# Fitting a helical minibinder to arsenate reductase ArsC

A protein surface that mixes hydrocarbon with charge poses a problem of placement. A partner must cover the nonpolar groups while compensating any polar group that it strips of water. The site considered here, on arsenate reductase ArsC from the Bacteroidota/Chlorobiota group, is such a surface: its helices and loops set leucines and isoleucines among acidic and basic side chains. The partner is a 63-residue minibinder.

Target sequence: MKILFVCTGNSCRSQTAEGLLKTLKPGFEVFSAGVKPEKEISKYAVKVLKNIDIDISEQYPKDIEIFKNKKFDYIITFSQSAKNKTKEYNLKSKKKLHFEIDDPFGATGTEYEILKKYERMRDDILKILNRLYEPDNRR

Starting binder: MELSEEAKEFLRIQKEILGKIAGAIAFLESGKATEKEEKQAIRLIKVYSSLFSSEARDFIASQ

A model of the two together, with the target as the first chain:
Amino acid sequence: MKILFVCTGNSCRSQTAEGLLKTLKPGFEVFSAGVKPEKEISKYAVKVLKNIDIDISEQYPKDIEIFKNKKFDYIITFSQSAKNKTKEYNLKSKKKLHFEIDDPFGATGTEYEILKKYERMRDDILKILNRLYEPDNRR
Amino acid sequence: MELSEEAKEFLRIQKEILGKIAGAIAFLESGKATEKEEKQAIRLIKVYSSLFSSEARDFIASQ
């Protein structure tokens, strides 16, 4: 199964989804992209996934444009701009789903308060993925 | 006391998650896991524990 996650910056939400789904379904081909990709993956996203033993530190932001000629089974968007760009580029998939998830990028407060917002983003995405997909190594 | 339909669904989901955690533990206890499979099973225990807590938080908030 070939899955594309799209958000605005591809530093937080779609990177988190890529890491989580690769863990839950190792046999899936999982990708992520952004409408306006950031320079690098968020250190806070890396941290909140490392807290559950998932290493996404080697993942990187990618422009959705590089996927224009690829076909997916699912395209899942986490921001309105991602939904609009997916339609604009006429990206091909068997199914398109949209789940609005608050962008934790630019969160303010103590480091603890910022990490709690990223943790909430991670957990909300995990709930979505658990409803859509079952893990491969379940007995 | 009678449980609401929402509470019954919450408990069903929590039992499902606990079953996944228990299965991963049983696999680790079996002695049959490779090193890679051990790391994966521990990772899934952490993932499902996080989900278990998050579902409870959201259920409490919905009451």

All structures and binding effects described here are computed predictions, and none has been measured. Each design is compared with the reference, the best binder so far, which is initially the starting sequence.

## 1. Leu51 to Lys

Leu51, on the binder's second helix, rests against the target's Leu126, Lys127 and Asn130. Changing it to Lys yields a binder predicted to grip less firmly than the reference.

The variant has no reliably modelled pose and is set aside. A plausible cause is the cost of burying a positive charge beside a leucine and another lysine.

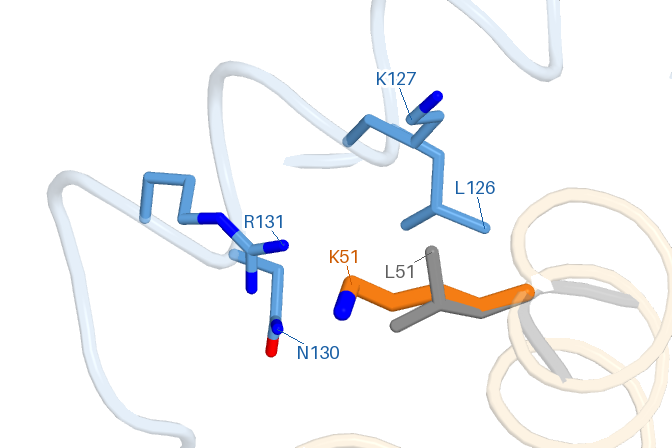
Leu51 to Lys, overlaid on the earlier design's pose, with the old side chain gray, the new one orange, and target Leu126, Lys127, Asn130 and Arg131 blue. In every panel, a dashed line is a polar contact in that particular model; some don't hold up in repeat predictions, and the text doesn't count them.

## 2. Arg43 to His

Arg43, on the same helix, lies against target Thr23, Asp53 and Ile54 and hydrogen-bonds to the Asp53 backbone. Should His replace it, the target is expected to be held more weakly.

Again the binder cannot be placed with confidence. Histidine, shorter and mostly neutral, probably cannot reproduce arginine's reach or charge. Arg43 stays.

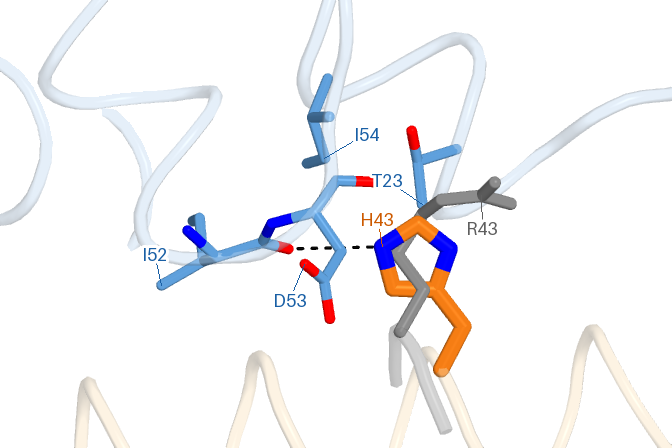
Arg43 to His, with target Thr23, Ile52, Asp53 and Ile54.

## 3. Ser50 to Gln

Ser50, on the second helix, hydrogen-bonds to target Arg122 and Asp123. The Gln variant is predicted to gain affinity.

Gln50 keeps a hydrogen bond to Asp123 and lies against Ile52 and Arg122. Its extra length appears to add packing while still offering the carboxylate a polar partner. This design becomes the reference.

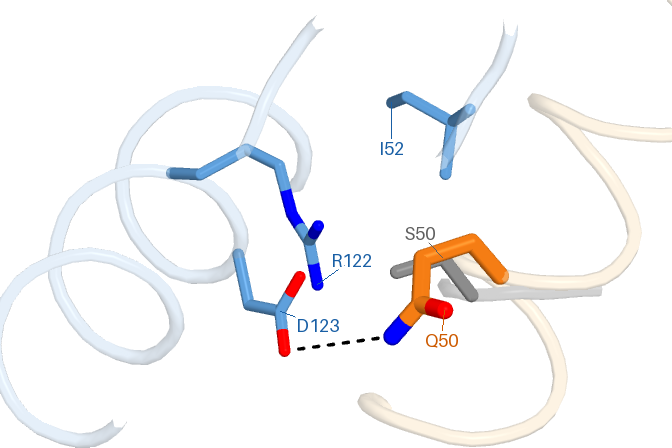
Ser50 to Gln, with target Ile52, Arg122 and Asp123.

## 4. Glu16 to Asp

Glu16, on the binder's first helix, touches target Glu134, bringing like charges together. With Asp in its place, computed affinity roughly matches the reference.

Asp16 meets target Pro135 instead. Shortening the side chain moves the contact but leaves a negative charge in the neighborhood, which may explain the indifference. The substitution is not kept.

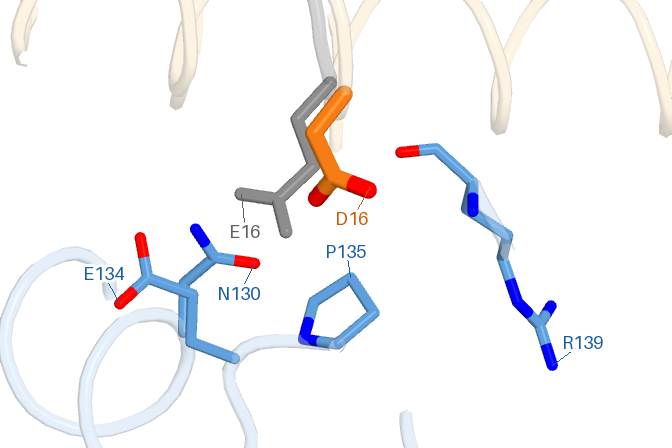
Glu16 to Asp, with target Asn130, Glu134, Pro135 and Arg139.

## 5. Glu16 to Gln

The same Glu16, still beside target Glu134, now becomes Gln. The resulting binder is predicted to grip far more firmly.

Gln16 remains against Glu134 and hydrogen-bonds to target Asn130. The amide preserves glutamate's shape, so the likely benefit is a fit without repulsion. Binder Lys20 comes near the like-charged target Lys25, yet the design becomes the reference.

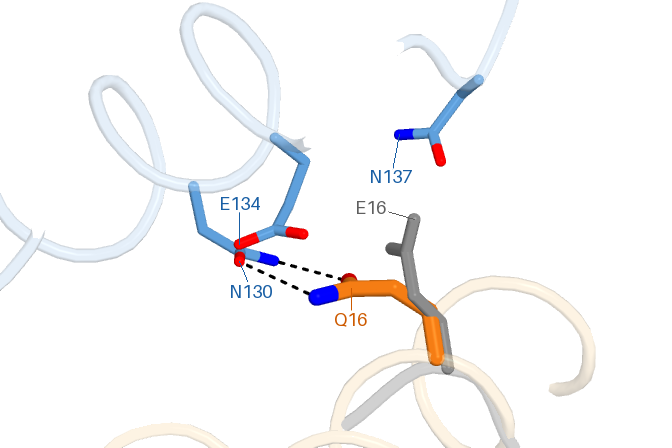
Glu16 to Gln, with target Asn130, Glu134 and Asn137.

## 6. Lys20 to Ala and Glu55 to Ala

Lys20, on the first helix, forms a salt bridge with target Glu134 while lying near Lys25. Glu55, on the second, touches target Lys127 and pairs with Arg131. Should both become Ala, the modelled hold on the target is much weaker.

Ala20 touches target Pro135, as binder Tyr48 now does, while Ala55 has no lasting contact. The lost salt bridges probably account for the decline, although this design cannot apportion it. Neither substitution is kept.

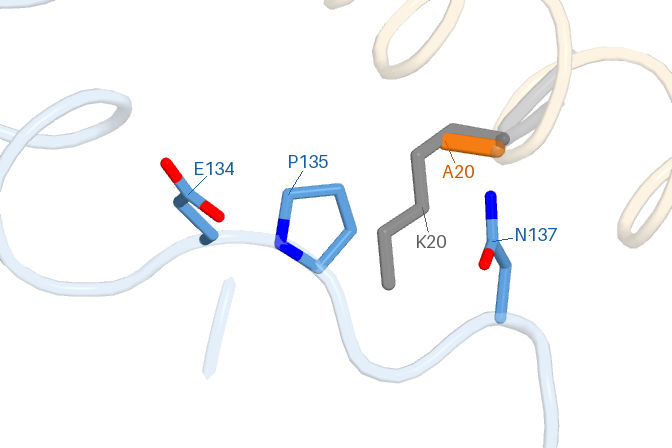
Lys20 to Ala, with target Glu134, Pro135 and Asn137.

## 7. Lys20 to Gln

Here Lys20 alone changes, from its position near target Glu134 and Lys25. The Gln variant is expected to keep about the affinity of the reference.

Gln20 rests on target Pro135, and binder Arg57 settles against target Arg120. Removing the charge gives up both an attraction and a repulsion, which may roughly cancel. The reference is unchanged.

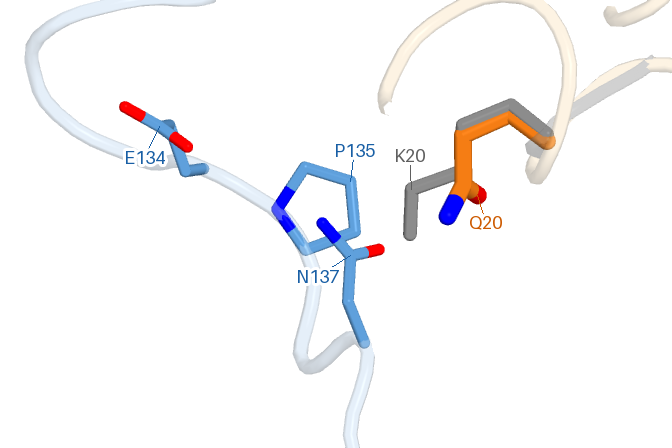
Lys20 to Gln, with target Glu134, Pro135 and Asn137.

## 8. Lys20 to Gln and Ser54 to Ala

Lys20, the partner of target Glu134, again becomes Gln, while Ser54, which touches target Asp123 from the second helix, becomes Ala. Predicted affinity rises relative to the reference.

Gln20 meets Pro135, Ala54 stays against Asp123, and binder Leu44 leaves target Thr23. Since Gln20 alone makes little difference, the gain points to Ala54, at least in this combination. The contacts do not explain it, but alanine favors a helix and costs less to bury than serine. Both substitutions enter the reference.

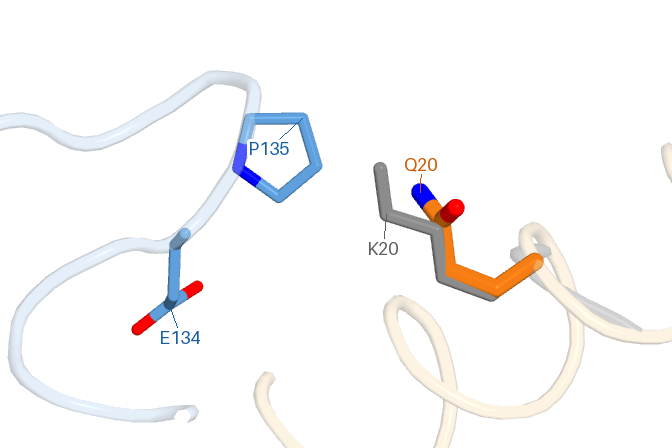
Lys20 to Gln, with target Glu134 and Pro135.

## 9. Leu44 to Phe and Gln50 to Val

On the second helix, Leu44 touches target Leu24, while Gln50 spans target Ile52, Arg122 and Asp123. Substituting Phe and Val, respectively, yields a binder with a weaker predicted grip.

Phe44 finds no stable partner, and Val50 touches target Leu126 but cannot hydrogen-bond to Asp123. Binder Gln40 and Arg43 lose their polar links to the target, although binder Lys46 gains a salt bridge to Asp53 and Val47 reaches Ile52. The interface seems to shift, and neither substitution can be blamed alone. Both are dropped.

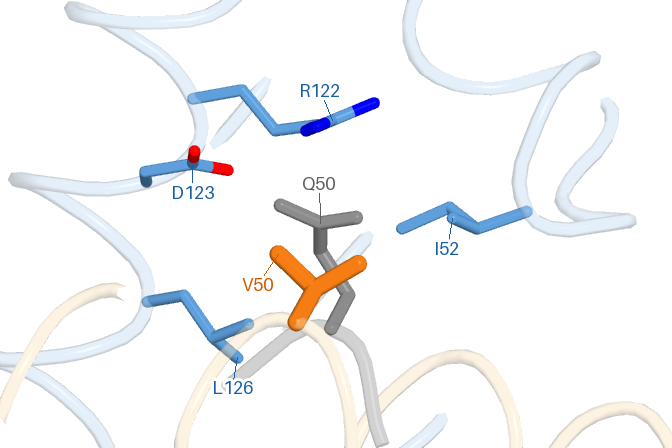
Gln50 to Val, with target Ile52, Arg122, Asp123 and Leu126.

## 10. Ile13 to Ser and Gln40 to Asn

Ile13, on the first helix, leans on target Arg131. Gln40, on the second, hydrogen-bonds to the backbone of target Thr23. If they become Ser and Asn, the target is predicted to be held far more weakly.

Ser13 only grazes target Asn130, and Asn40 makes no persistent contact. Binder Leu44 regains Thr23, but Glu55 loses its salt bridge to Arg131. Isoleucine may help position that arginine, though the effects of the two shortenings are not separated. The reference stands.

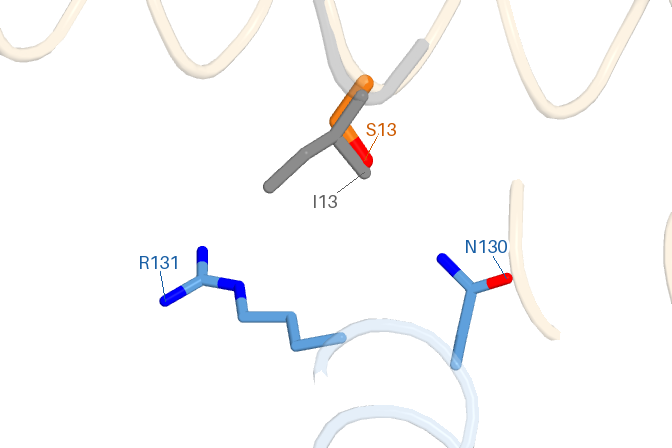
Ile13 to Ser, with target Asn130 and Arg131.

## 11. Val47 to Gln

Val47, on the second helix, nestles against target Ile54 and Leu126. The Gln variant is predicted to suffer a large loss of affinity.

Gln47 still touches Leu126 and hydrogen-bonds to the backbone of target Leu20. However, binder Arg43 loses its hydrogen bond and salt bridge to Asp53, and Ile13 leaves Arg131. The new bond apparently cannot pay for fitting a longer, polar group into a hydrophobic patch. Val47 is retained.

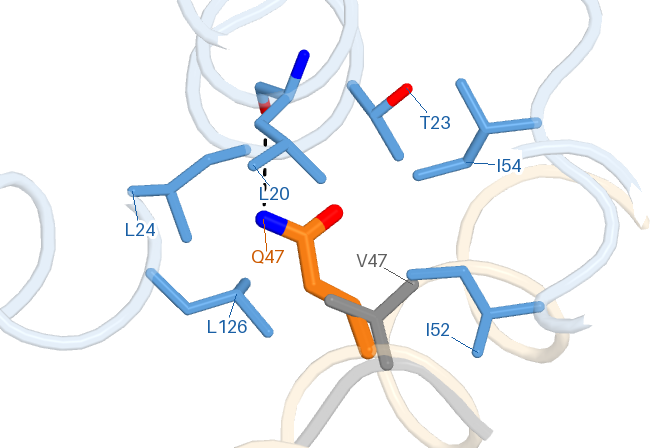
Val47 to Gln, with target Leu20, Thr23, Leu24, Ile52, Ile54 and Leu126.

## 12. Arg43 to Ala

In the reference, Arg43 touches target Thr23 and engages both the backbone and the carboxylate of Asp53. With Ala here, computed affinity falls.

Ala43 scarcely reaches Asp53. Binder Lys46 takes up a salt bridge with it and Val47 gains target Leu24, seemingly without making up the loss. Together with the His result, this suggests a need for arginine's length and charge, and Arg43 remains.

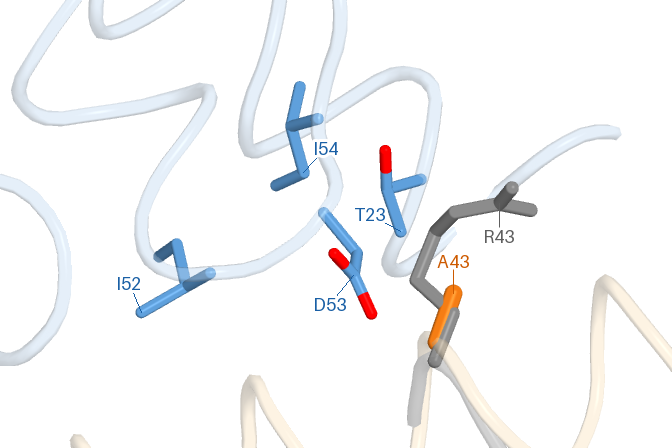
Arg43 to Ala, with target Thr23, Ile52, Asp53 and Ile54.

## 13. Gln40 to His

Gln40 supplies the hydrogen bond to the backbone of target Thr23. Replacing it with His yields a binder predicted to grip about as firmly as the reference.

His40 lies against Thr23 without that bond, so packing may serve equally well here. The substitution is not carried forward.

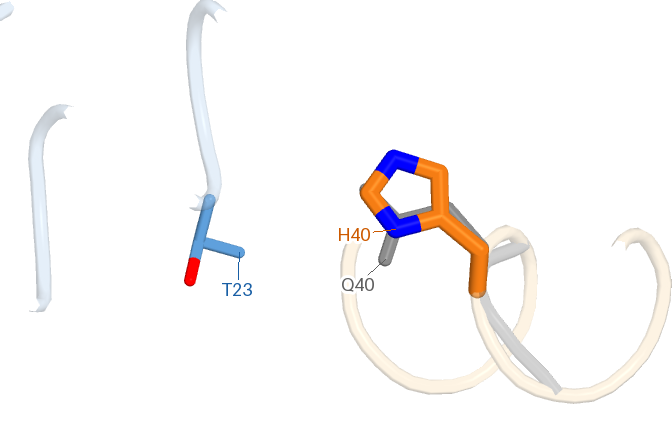
Gln40 to His, with target Thr23.

## 14. Glu38 to Gln

Glu38, on the second helix, has no regular contact with the target. Should Gln be adopted, the target is expected to be held about equally tightly.

Gln38 is likewise unengaged. Neutralizing an acid seems to matter little away from the interface, and the reference keeps Glu38.

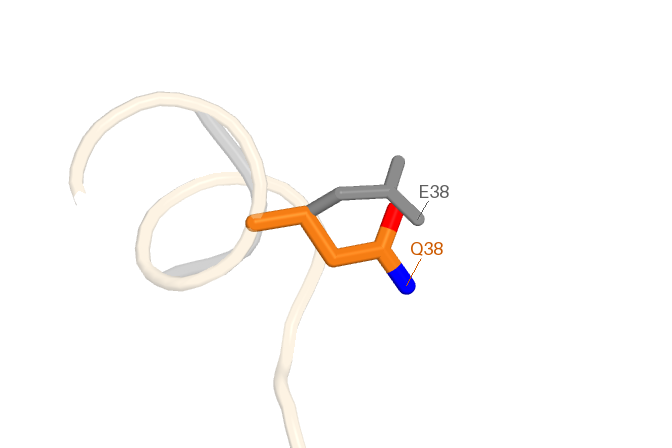
Glu38 to Gln, with no target residue near enough to be shown.

## 15. Gln40 to His and Phe52 to Tyr

Gln40, bonded to target Thr23, again becomes His, and Phe52, a second-helix residue without sustained target contact, becomes Tyr. The variant is predicted to retain roughly the reference's affinity.

His40 and binder Leu44 both touch Thr23, while Tyr52 stays out of the interface. Comparison with His40 alone suggests that the added hydroxyl contributes little. Neither substitution is adopted.

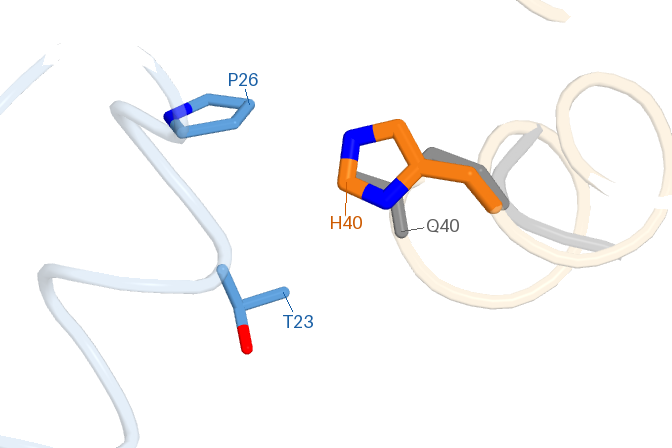
Gln40 to His, with target Thr23 and Pro26.

## 16. Gln16 to Glu

Gln16 hydrogen-bonds to target Asn130 and rests against Pro135. With Glu restored, modelled affinity drops below the reference.

Glu16 keeps the hydrogen bond but puts its charge near target Glu134. Binder Ile13 also loses Arg131, while Leu44 gains Thr23. Because the bond survives, glutamine's advantage over either acid probably lies mainly in its neutrality. Gln16 stays.

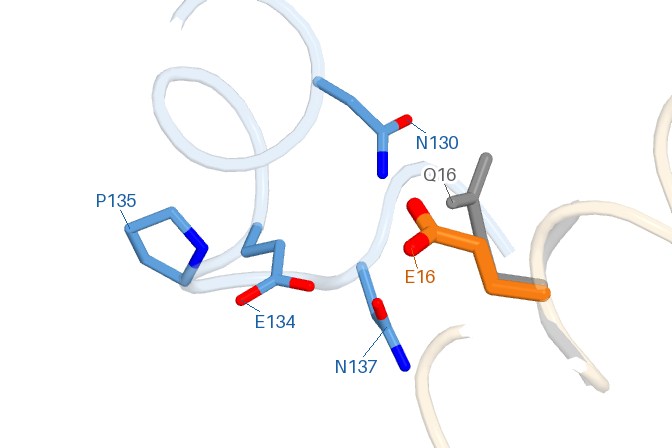
Gln16 to Glu, with target Asn130, Glu134, Pro135 and Asn137.

## What the target asks of a binder

The best binder overall is design 8, which is predicted to bind far better than the start. It carries Glu16 to Gln, Lys20 to Gln, Ser50 to Gln and Ser54 to Ala, and its interface is modelled with confidence.

Final binder: MELSEEAKEFLRIQKQILGQIAGAIAFLESGKATEKEEKQAIRLIKVYSQLFSAEARDFIASQ

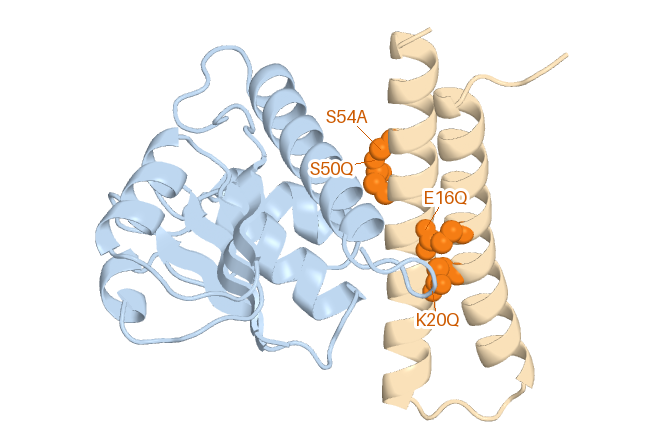
The whole final complex, with the target pale blue, the binder pale orange, and side chains that differ from the start as orange spheres.

The predictions favor a hydrophobic center, with binder Val47 and Leu51 covering target Ile54 and Leu126. Around it they favor long polar side chains that both pack and bond: Arg43 against target Asp53, Gln50 against Asp123, and neutral Gln16 beside Asn130 and Glu134. Ala is preferred to Ser at position 54, at least alongside Gln20. Binder Ile13 and Glu55, which meet target Arg131, appear worth keeping, though that evidence comes only from paired substitutions.

There is latitude for Lys or Gln at binder position 20, Gln or His at 40, and conservative changes at 38 and 52. The predictions disfavor polar or charged groups in the hydrophobic center, a shorter side chain at 43, and an acid at 16.